# A minibinder on Haemophilus pseudouridine synthase

The binder covers a largely hydrophobic surface of Haemophilus pseudouridine synthase, made of strands, their adjoining loops and the edge of a helix. Its third and fourth helices lie across this surface, and the loop between them hydrogen bonds to the target's backbone. All structures, and all judgments of whether a change strengthens, weakens or preserves binding, are computed rather than measured.

Target sequence: MALSNQKPKKKQGLIIGDMKKAREGAWKLCQTKENPAITRFESVSCEPNLRLFILKPQTGKTHQLRVAMKSLGSPILGDGLYGKNTEKIDRTYLHATQLEFDYLNNFISVTCLPSQGQFWIKPTVFEQIQVYLTKPFFIKIEISV

Starting binder: GFNPEQLKAKQEFVAALRRWVKVREENEMNSPPDKKAQRNMLAALQRFAEKAPAARDAYAKIKFLVEGKVDHSLAMLQALLYIFENN

In silico complex, binder last:
């Protein structure tokens, strides 16, 4: 789950594109799709200037989720590399709510809510997190070996 | 079950994971001690996944979490430790 204080170009869908290195350790999303980063997402407004994003990565590229959010015009709140005006934000608002993997022929699912951070603890945010807890949200990574 | 080589690699990973949980109890996420414990845990999990195919997906997902700068709670680390200690 992620939070942003900027309105996205679109509220749900797919973010697809090749990723290339940019300045100072940053990455950028390209229009080409030779070996693309792929992220599915949904979002909801919690309150004015605060939106919750549910991110479902289908690939595992460096900074993929952070770059995907920046490409929407909604950089992650508190992201020092891709965000703006992060000086007074207590943390980066990107949290692993659900971790899922196969182990010993069992599907393992671990769900843990964010419990720390001034924006995570807001009632308006908590209410929207509760709505999404009734949906199957997965952080899944396909890795070529 | 795991063969002896796989079991040794699993036990080393579980030990590194247990240490990371303890470091996180006393230190903030991504502090210097936490980053060291993350790297040690991930290296041990990589070696476990190299010996045991059953752990490959766990390595992929946990690696993405740790290297992706995605915040994760102490409760998630404790749940992972419980799973791997008992399986």
């Amino acid at each position: 789950m992620a939070l942003s204080n900027q309105k996205p170009k679109k509220k749900q869908g797919l973010i697809i594109g090749d990723m290339k290195k940019a300045r100072e350790g940053a990455w950028k999303l390209c229009q080409t799709k030779e070996n693309p980063a792929i992220t599915r997402f949904e979002s909801v407004s919690c309150e004015p200037n605060l939106r919750l994003f549910i991110l479902k990565p289908q690939t595992g590229k460096t900074h993929q989720l952070r770059v995907a959010m920046k490409s929407l015009g909604s950089p992650i709140l508190g992201d020092g590399l891709y965000g703006k005006n992060t000086e007074k934000i207590d943390r980066t608002y990107l949290h692993a709510t659900q971790l899922e993997f196969d182990y010993l022929n069992n599907f393992i699912s671990v769900t843990c809510l964010p419990s720390q951070g001034q924006f995570w603890i807001k009632p308006t945010v908590f209410e929207q997190i509760q709505v999404y807890l009734t949906k199957p949200f997965f952080i899944k990574i396909e890795i070529s070996v | 079950g795991f063969n002896p080589e796989q079991l040794k690699a699993k036990q080393e990973f579980v030990a590194a994971l247990r240490r990371w949980v303890k470091v996180r109890e006393e230190n903030e996420m991504n502090s210097p001690p936490d980053k060291k414990a993350q790297r040690n845990m991930l290296a041990a999990l990589q070696r476990f996944a190299e010996k045991a195919p059953a752990a490959r997906d766990a390595y992929a997902k946990i690696k993405f979490l740790v290297e992706g700068k995605v915040d994760h709670s102490l409760a998630m680390l404790q749940a992972l430790l419980y799973i791997f200690e008992n399986n």

Each step makes one change to the incumbent, the best design so far, and is compared with it.

## The target's aromatic patch and the interface margins

If binder Phe48 is changed to Met, binding is likely to be comparable. Both side chains pack from the second helix onto target Tyr103, so a flexible nonpolar group appears able to stand in for the ring. Binder Ile83 also gains contact with target Ile108.

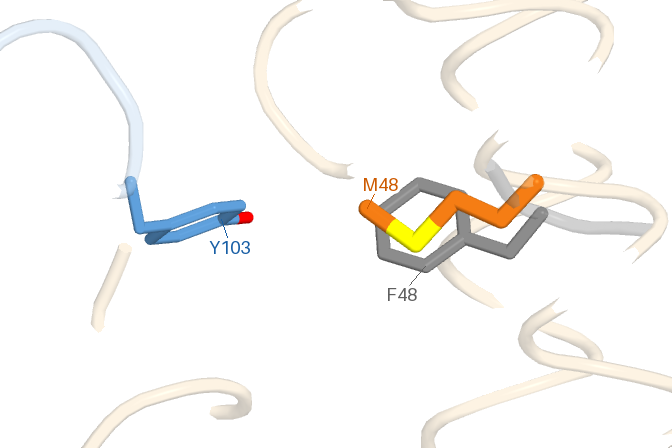
Phe48 to Met beside target Tyr103, with the old side chain gray, the new one orange and target residues blue. In every panel, a dashed line is a polar contact in that particular model; the text counts only contacts that most of the models share.

Ala75 to Arg, in the binder's fourth helix, leaves predicted binding flat. Alanine only grazes target Cys112, whereas arginine packs against it, but its charge finds no partner.

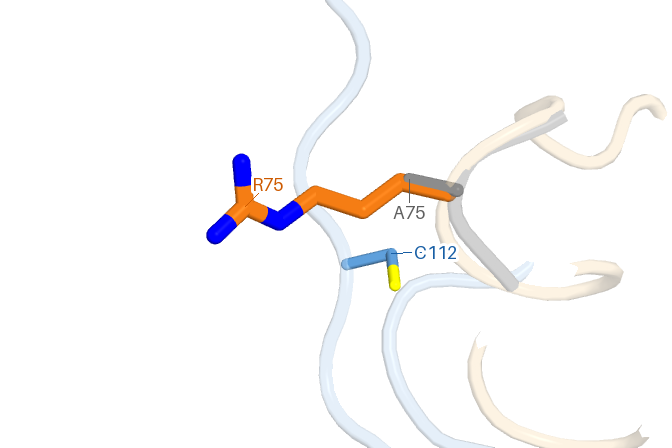
Ala75 to Arg beside target Cys112.

For the Ala60 to Leu variant, predicted affinity stays level. Neither side chain at this third-helix position holds a steady target contact, and a new contact between binder Ala55 and target Tyr103 brings no evident benefit.

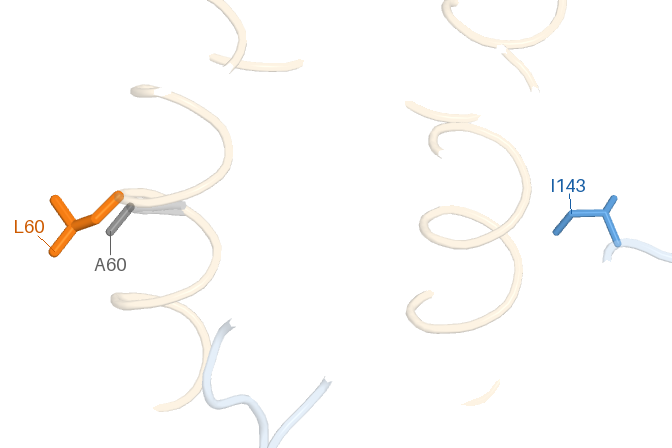
Ala60 to Leu near target Ile143.

If binder Lys61 becomes Gln, binding is expected to be similar. Glutamine keeps the packing on target Phe101 but loses the hydrogen bond to the backbone of target Glu100, which suggests that this bond is dispensable.

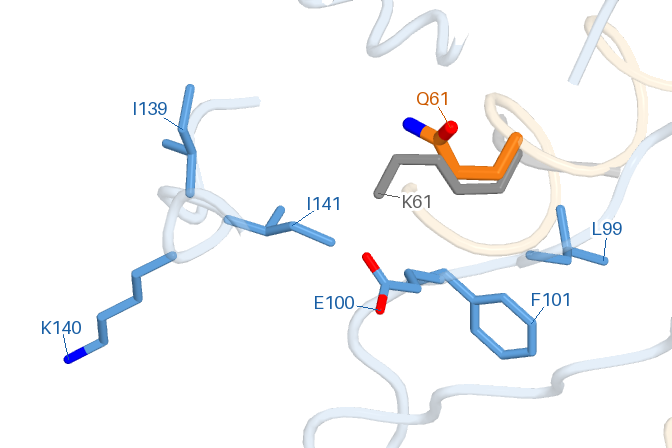
Lys61 to Gln with target Leu99, Glu100, Phe101 and Ile141.

Asp57 to Ser on the binder holds modelled binding steady. Serine keeps the hydrogen bond to the backbone of target Asp102, packs on that residue and removes a close pairing of negative charges. Packing on target Phe101 is lost, as is binder Lys61's hydrogen bond, so gains and losses may cancel.

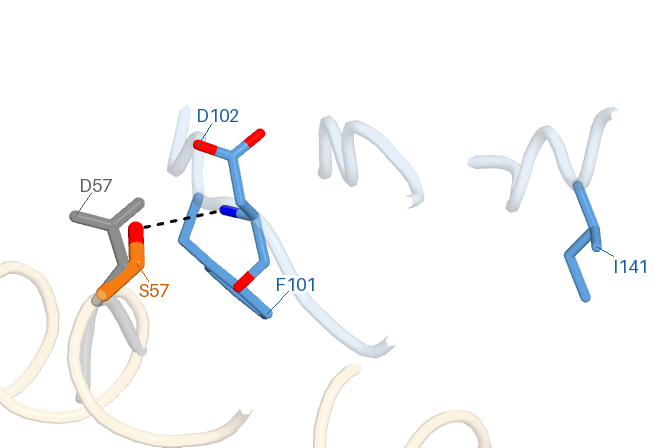
Asp57 to Ser with target Phe101, Asp102 and Ile141.

With Lys10 to Arg, in the binder's first helix, computed affinity is about the same. Both positively charged side chains merely brush target Tyr103. The starting design remains the incumbent.

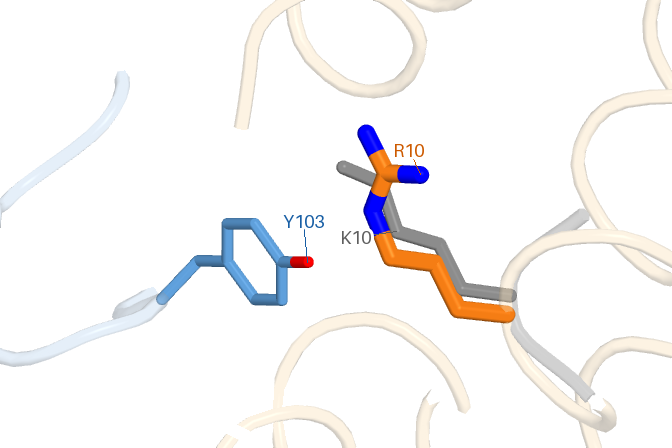
Lys10 to Arg near target Tyr103.

## The binder's loop, second helix and contacts around target Tyr103

If Ser73 in the binder's loop is changed to Tyr, binding is likely to be poorer. Serine lightly touches target His95 and Cys112, while tyrosine makes no steady contact. Binder Met76 loses target Ala96, binder Ala79 loses target Val110, and binder Lys61 loses its hydrogen bond. Despite new packing on target Asp102 and Ile108, the rigid ring may unsettle the neighboring fourth helix.

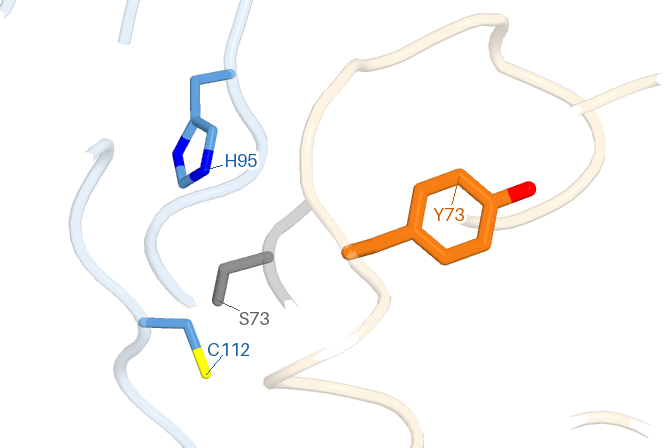
Ser73 to Tyr near target His95 and Cys112.

Phe48 to Trp on the binder raises predicted binding. Tryptophan still packs on target Tyr103, and binder Ala54 now does so too. Since methionine only matched phenylalanine, the broader ring plausibly encloses the tyrosine more fully than either. This design becomes the incumbent.

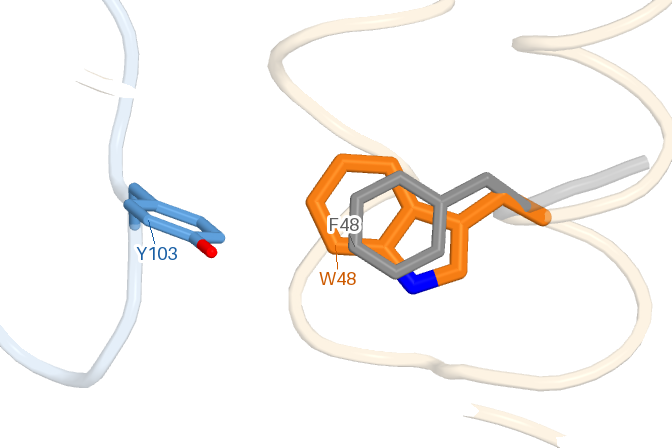
Phe48 to Trp beside target Tyr103.

For the Pro33 to Ala variant, predicted affinity stays level. This second-helix position has no steady target contact with either residue, although binder Ala54 slips away from target Tyr103.

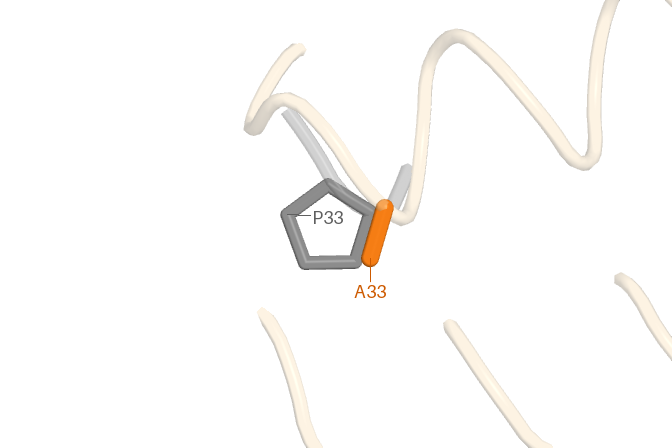
Pro33 to Ala, with no target residue close enough to be drawn.

If binder Phe84 becomes Asp, binding is expected to weaken. Phenylalanine packs from the fourth helix on target Phe101 and Tyr103. Aspartate holds neither, and the backbone hydrogen bond from binder Asn87 to target Tyr103 also goes. A short, charged group probably suits this aromatic patch poorly, as it covers little and is costly to strip of water.

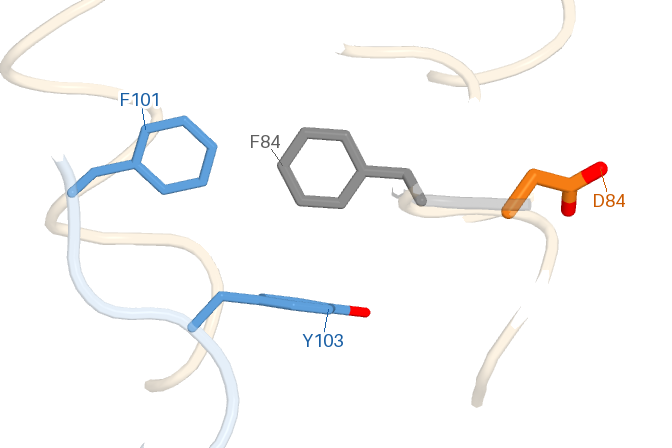
Phe84 to Asp with target Phe101 and Tyr103.

Ala43 to Lys, in the binder's second helix, leaves modelled binding flat. Neither residue engages the target steadily, so the added charge has no partner there.

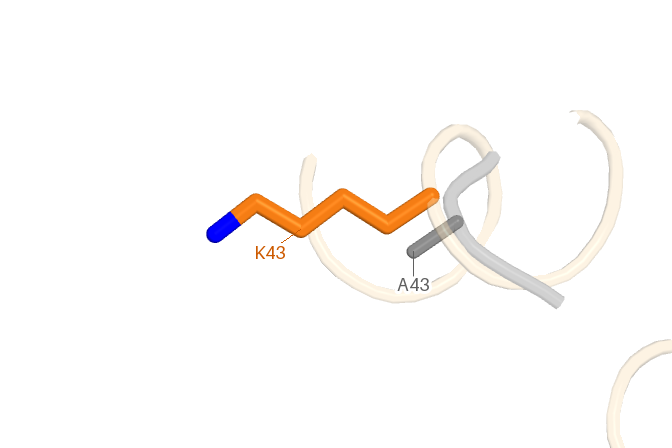
Ala43 to Lys, with no target residue close enough to be drawn.

For the Ala54 to Leu variant, predicted affinity falls. Alanine, in the third helix, packs on target Tyr103 and Leu104; leucine retains only Leu104, while binder Asp57 gains packing on the like-charged target Asp102. Losing the tyrosine contact was tolerated with Pro33 to Ala, so crowding by the larger side chain is a likelier cause.

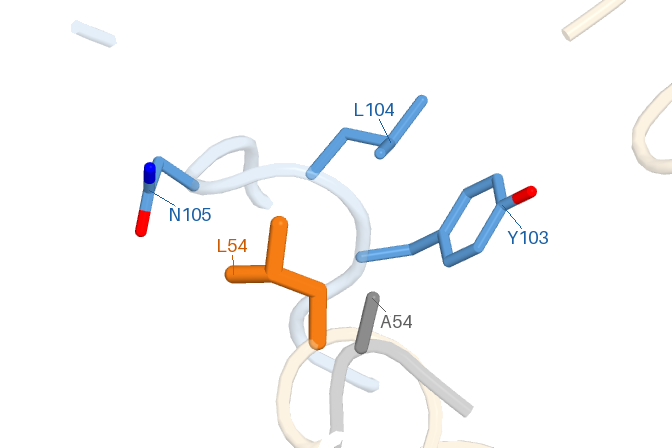
Ala54 to Leu with target Tyr103, Leu104 and Asn105.

## The binder's loop and the helices on either side

If His72 in the binder's loop is changed to Ile, binding is likely to be much better. Histidine grazes target His95 and Ala96, and isoleucine has no steady target contact. Elsewhere, binder Lys61 and Phe64 gain target Ile143, binder Leu65 gains target Leu99, and binder Asp71 loses its packing on target His95. The branched side chain may reshape the loop and reseat the third helix, though the contacts do not establish the cause. This design, carrying Trp48 and Ile72, becomes the incumbent.

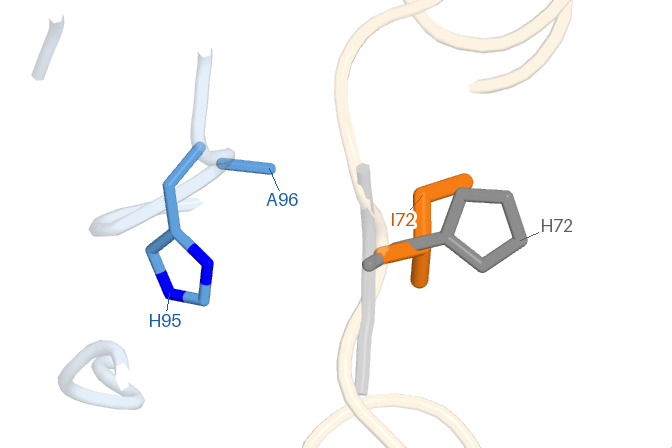
His72 to Ile near target His95 and Ala96.

Ser73 to Leu on the binder leaves predicted binding flat. Leucine turns serine's glancing contacts into packing on target His95, Cys112 and Pro114. Possibly offsetting this, binder Ala54 loses target Leu104, and binder Lys61 and Phe64 lose target Ile143. Bulk alone therefore seems not to explain the tyrosine result, although that step used an earlier incumbent.

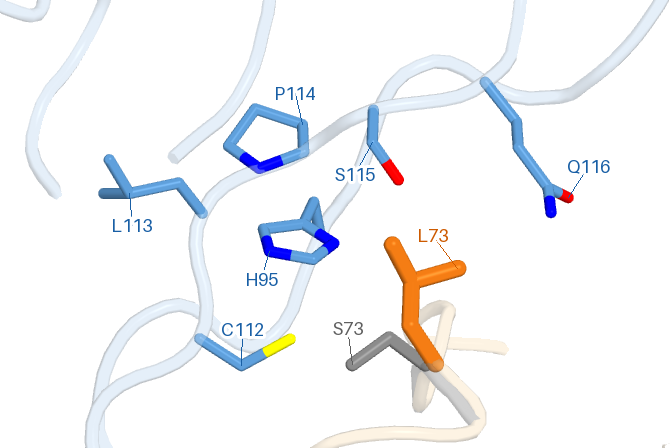
Ser73 to Leu with target His95, Cys112 and Pro114.

For the Ala58 to Trp variant, computed affinity falls. Alanine packs from the third helix on target Phe101, and tryptophan also reaches target Leu99. Binder Ile83 gains target Ile108, but binder Ala79 loses target Val110. The large ring may wedge into an already filled space and displace the fourth helix.

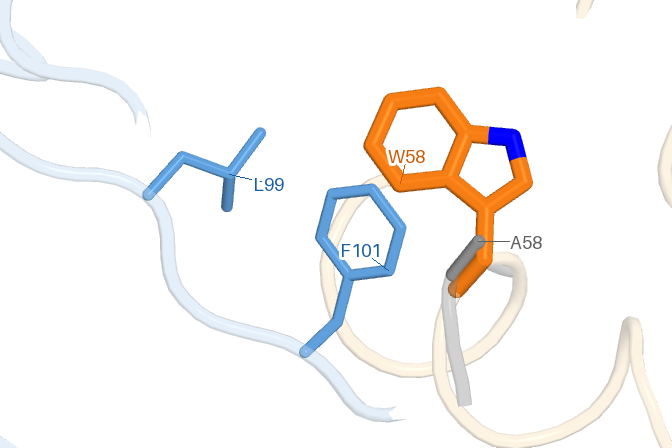
Ala58 to Trp with target Leu99 and Phe101.

If binder Ala75 becomes Pro, binding is likely to be comparable. In this incumbent alanine packs on target Cys112, which proline only skims. Together with the arginine result, this suggests that the contact matters little.

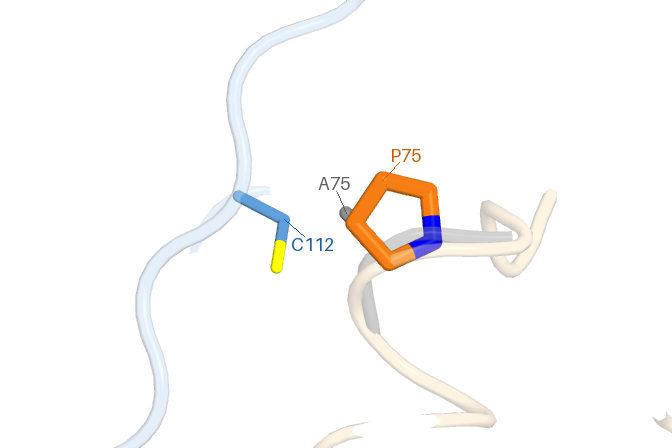
Ala75 to Pro beside target Cys112.

Leu80 to Pro on the binder holds predicted binding steady. Packing at this position moves from target Leu99 and Phe101 to Val110. Binder Ile62, Asp71 and Met76 gain target Leu99, His95 and Thr97 respectively, while binder Phe64, Leu65 and Ala75 lose target Ile143, Leu99 and Cys112. This repacking may compensate, although proline usually strains a helix.

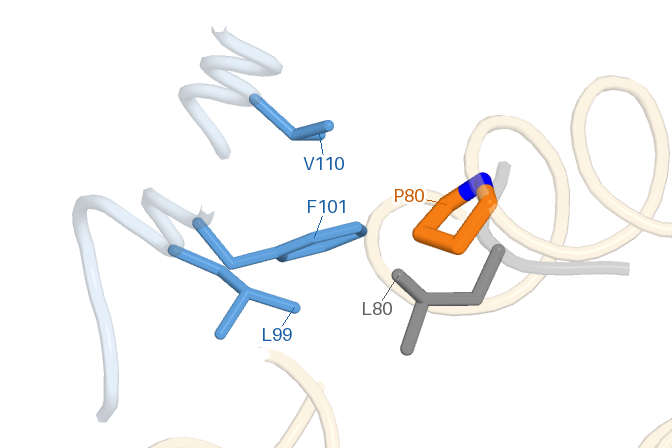
Leu80 to Pro with target Leu99, Phe101 and Val110.

For the Ala60 to Gln variant, predicted affinity stays level. Alanine by now packs on target Ile143 and Val145; glutamine makes no steady contact, and binder Lys61 and Phe64 also release Ile143. Contacts with the target's tail thus seem unlikely to account for the benefit of Ile72 by themselves.

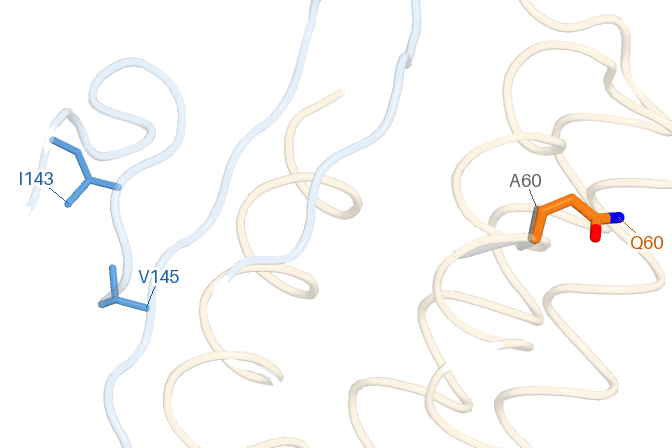
Ala60 to Gln near target Ile143 and Val145.

If the binder's terminal Asn87 is changed to Tyr, binding is expected to be similar. A backbone hydrogen bond to target Tyr103 gives way to light contact with Tyr103 and Leu104, and binder Lys61 and Phe64 again lose target Ile143. That hydrogen bond appears expendable, which points to lost ring packing or added charge as the trouble with Phe84 to Asp.

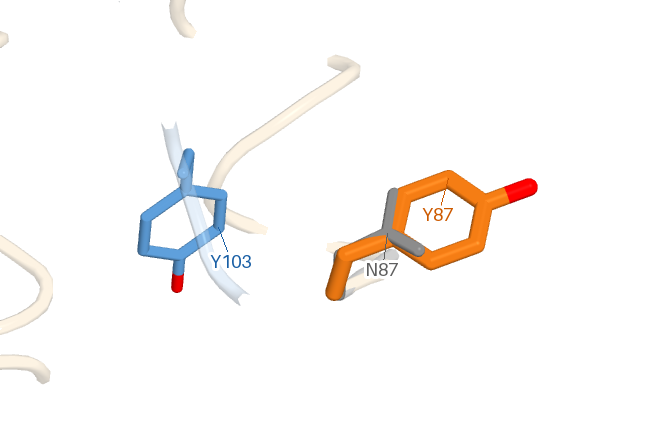
Asn87 to Tyr near target Tyr103.

## The whole interface

The best design carries Phe48 to Trp and His72 to Ile. It is predicted to bind far better than the start, with a confidently modelled interface.

Final binder: GFNPEQLKAKQEFVAALRRWVKVREENEMNSPPDKKAQRNMLAALQRWAEKAPAARDAYAKIKFLVEGKVDISLAMLQALLYIFENN

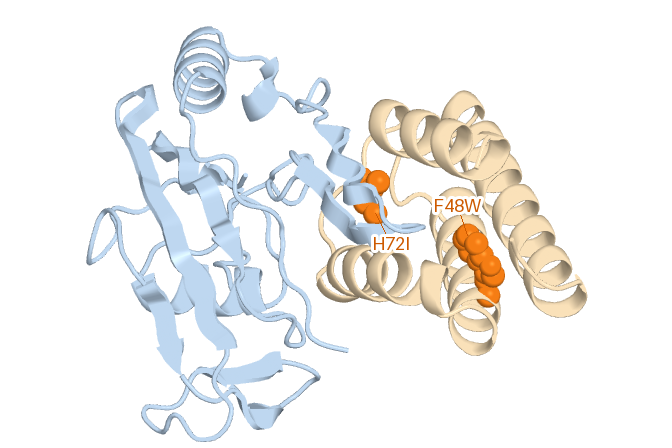
The final complex, with the target pale blue, the binder pale orange and the changed side chains as orange spheres.

The predictions favor aromatic cover for target Phe101 and Tyr103, supplied by binder Trp48 and Phe84, with small residues at binder positions 54 and 58, where the third helix lies close. In the binder's loop they favor isoleucine over histidine at position 72, apparently for an indirect reason.

Binder Phe2, Phe64, Leu65, Val70, Met76 and Ala79 add nonpolar packing, and binder Asp71 makes backbone hydrogen bonds with target Leu94 and Ala96. These positions are never varied, so their importance is inferred from structure alone. Binder positions 10, 33, 43, 57, 60, 61, 75, 80 and 87 tolerate the changes tried without predicted gain.

The predictions disfavor aspartate at binder position 84, leucine at 54, tryptophan at 58 and tyrosine at 73. On this surface, they favor a broad ring where there appears to be room, at position 48, and small side chains where the fit is already close.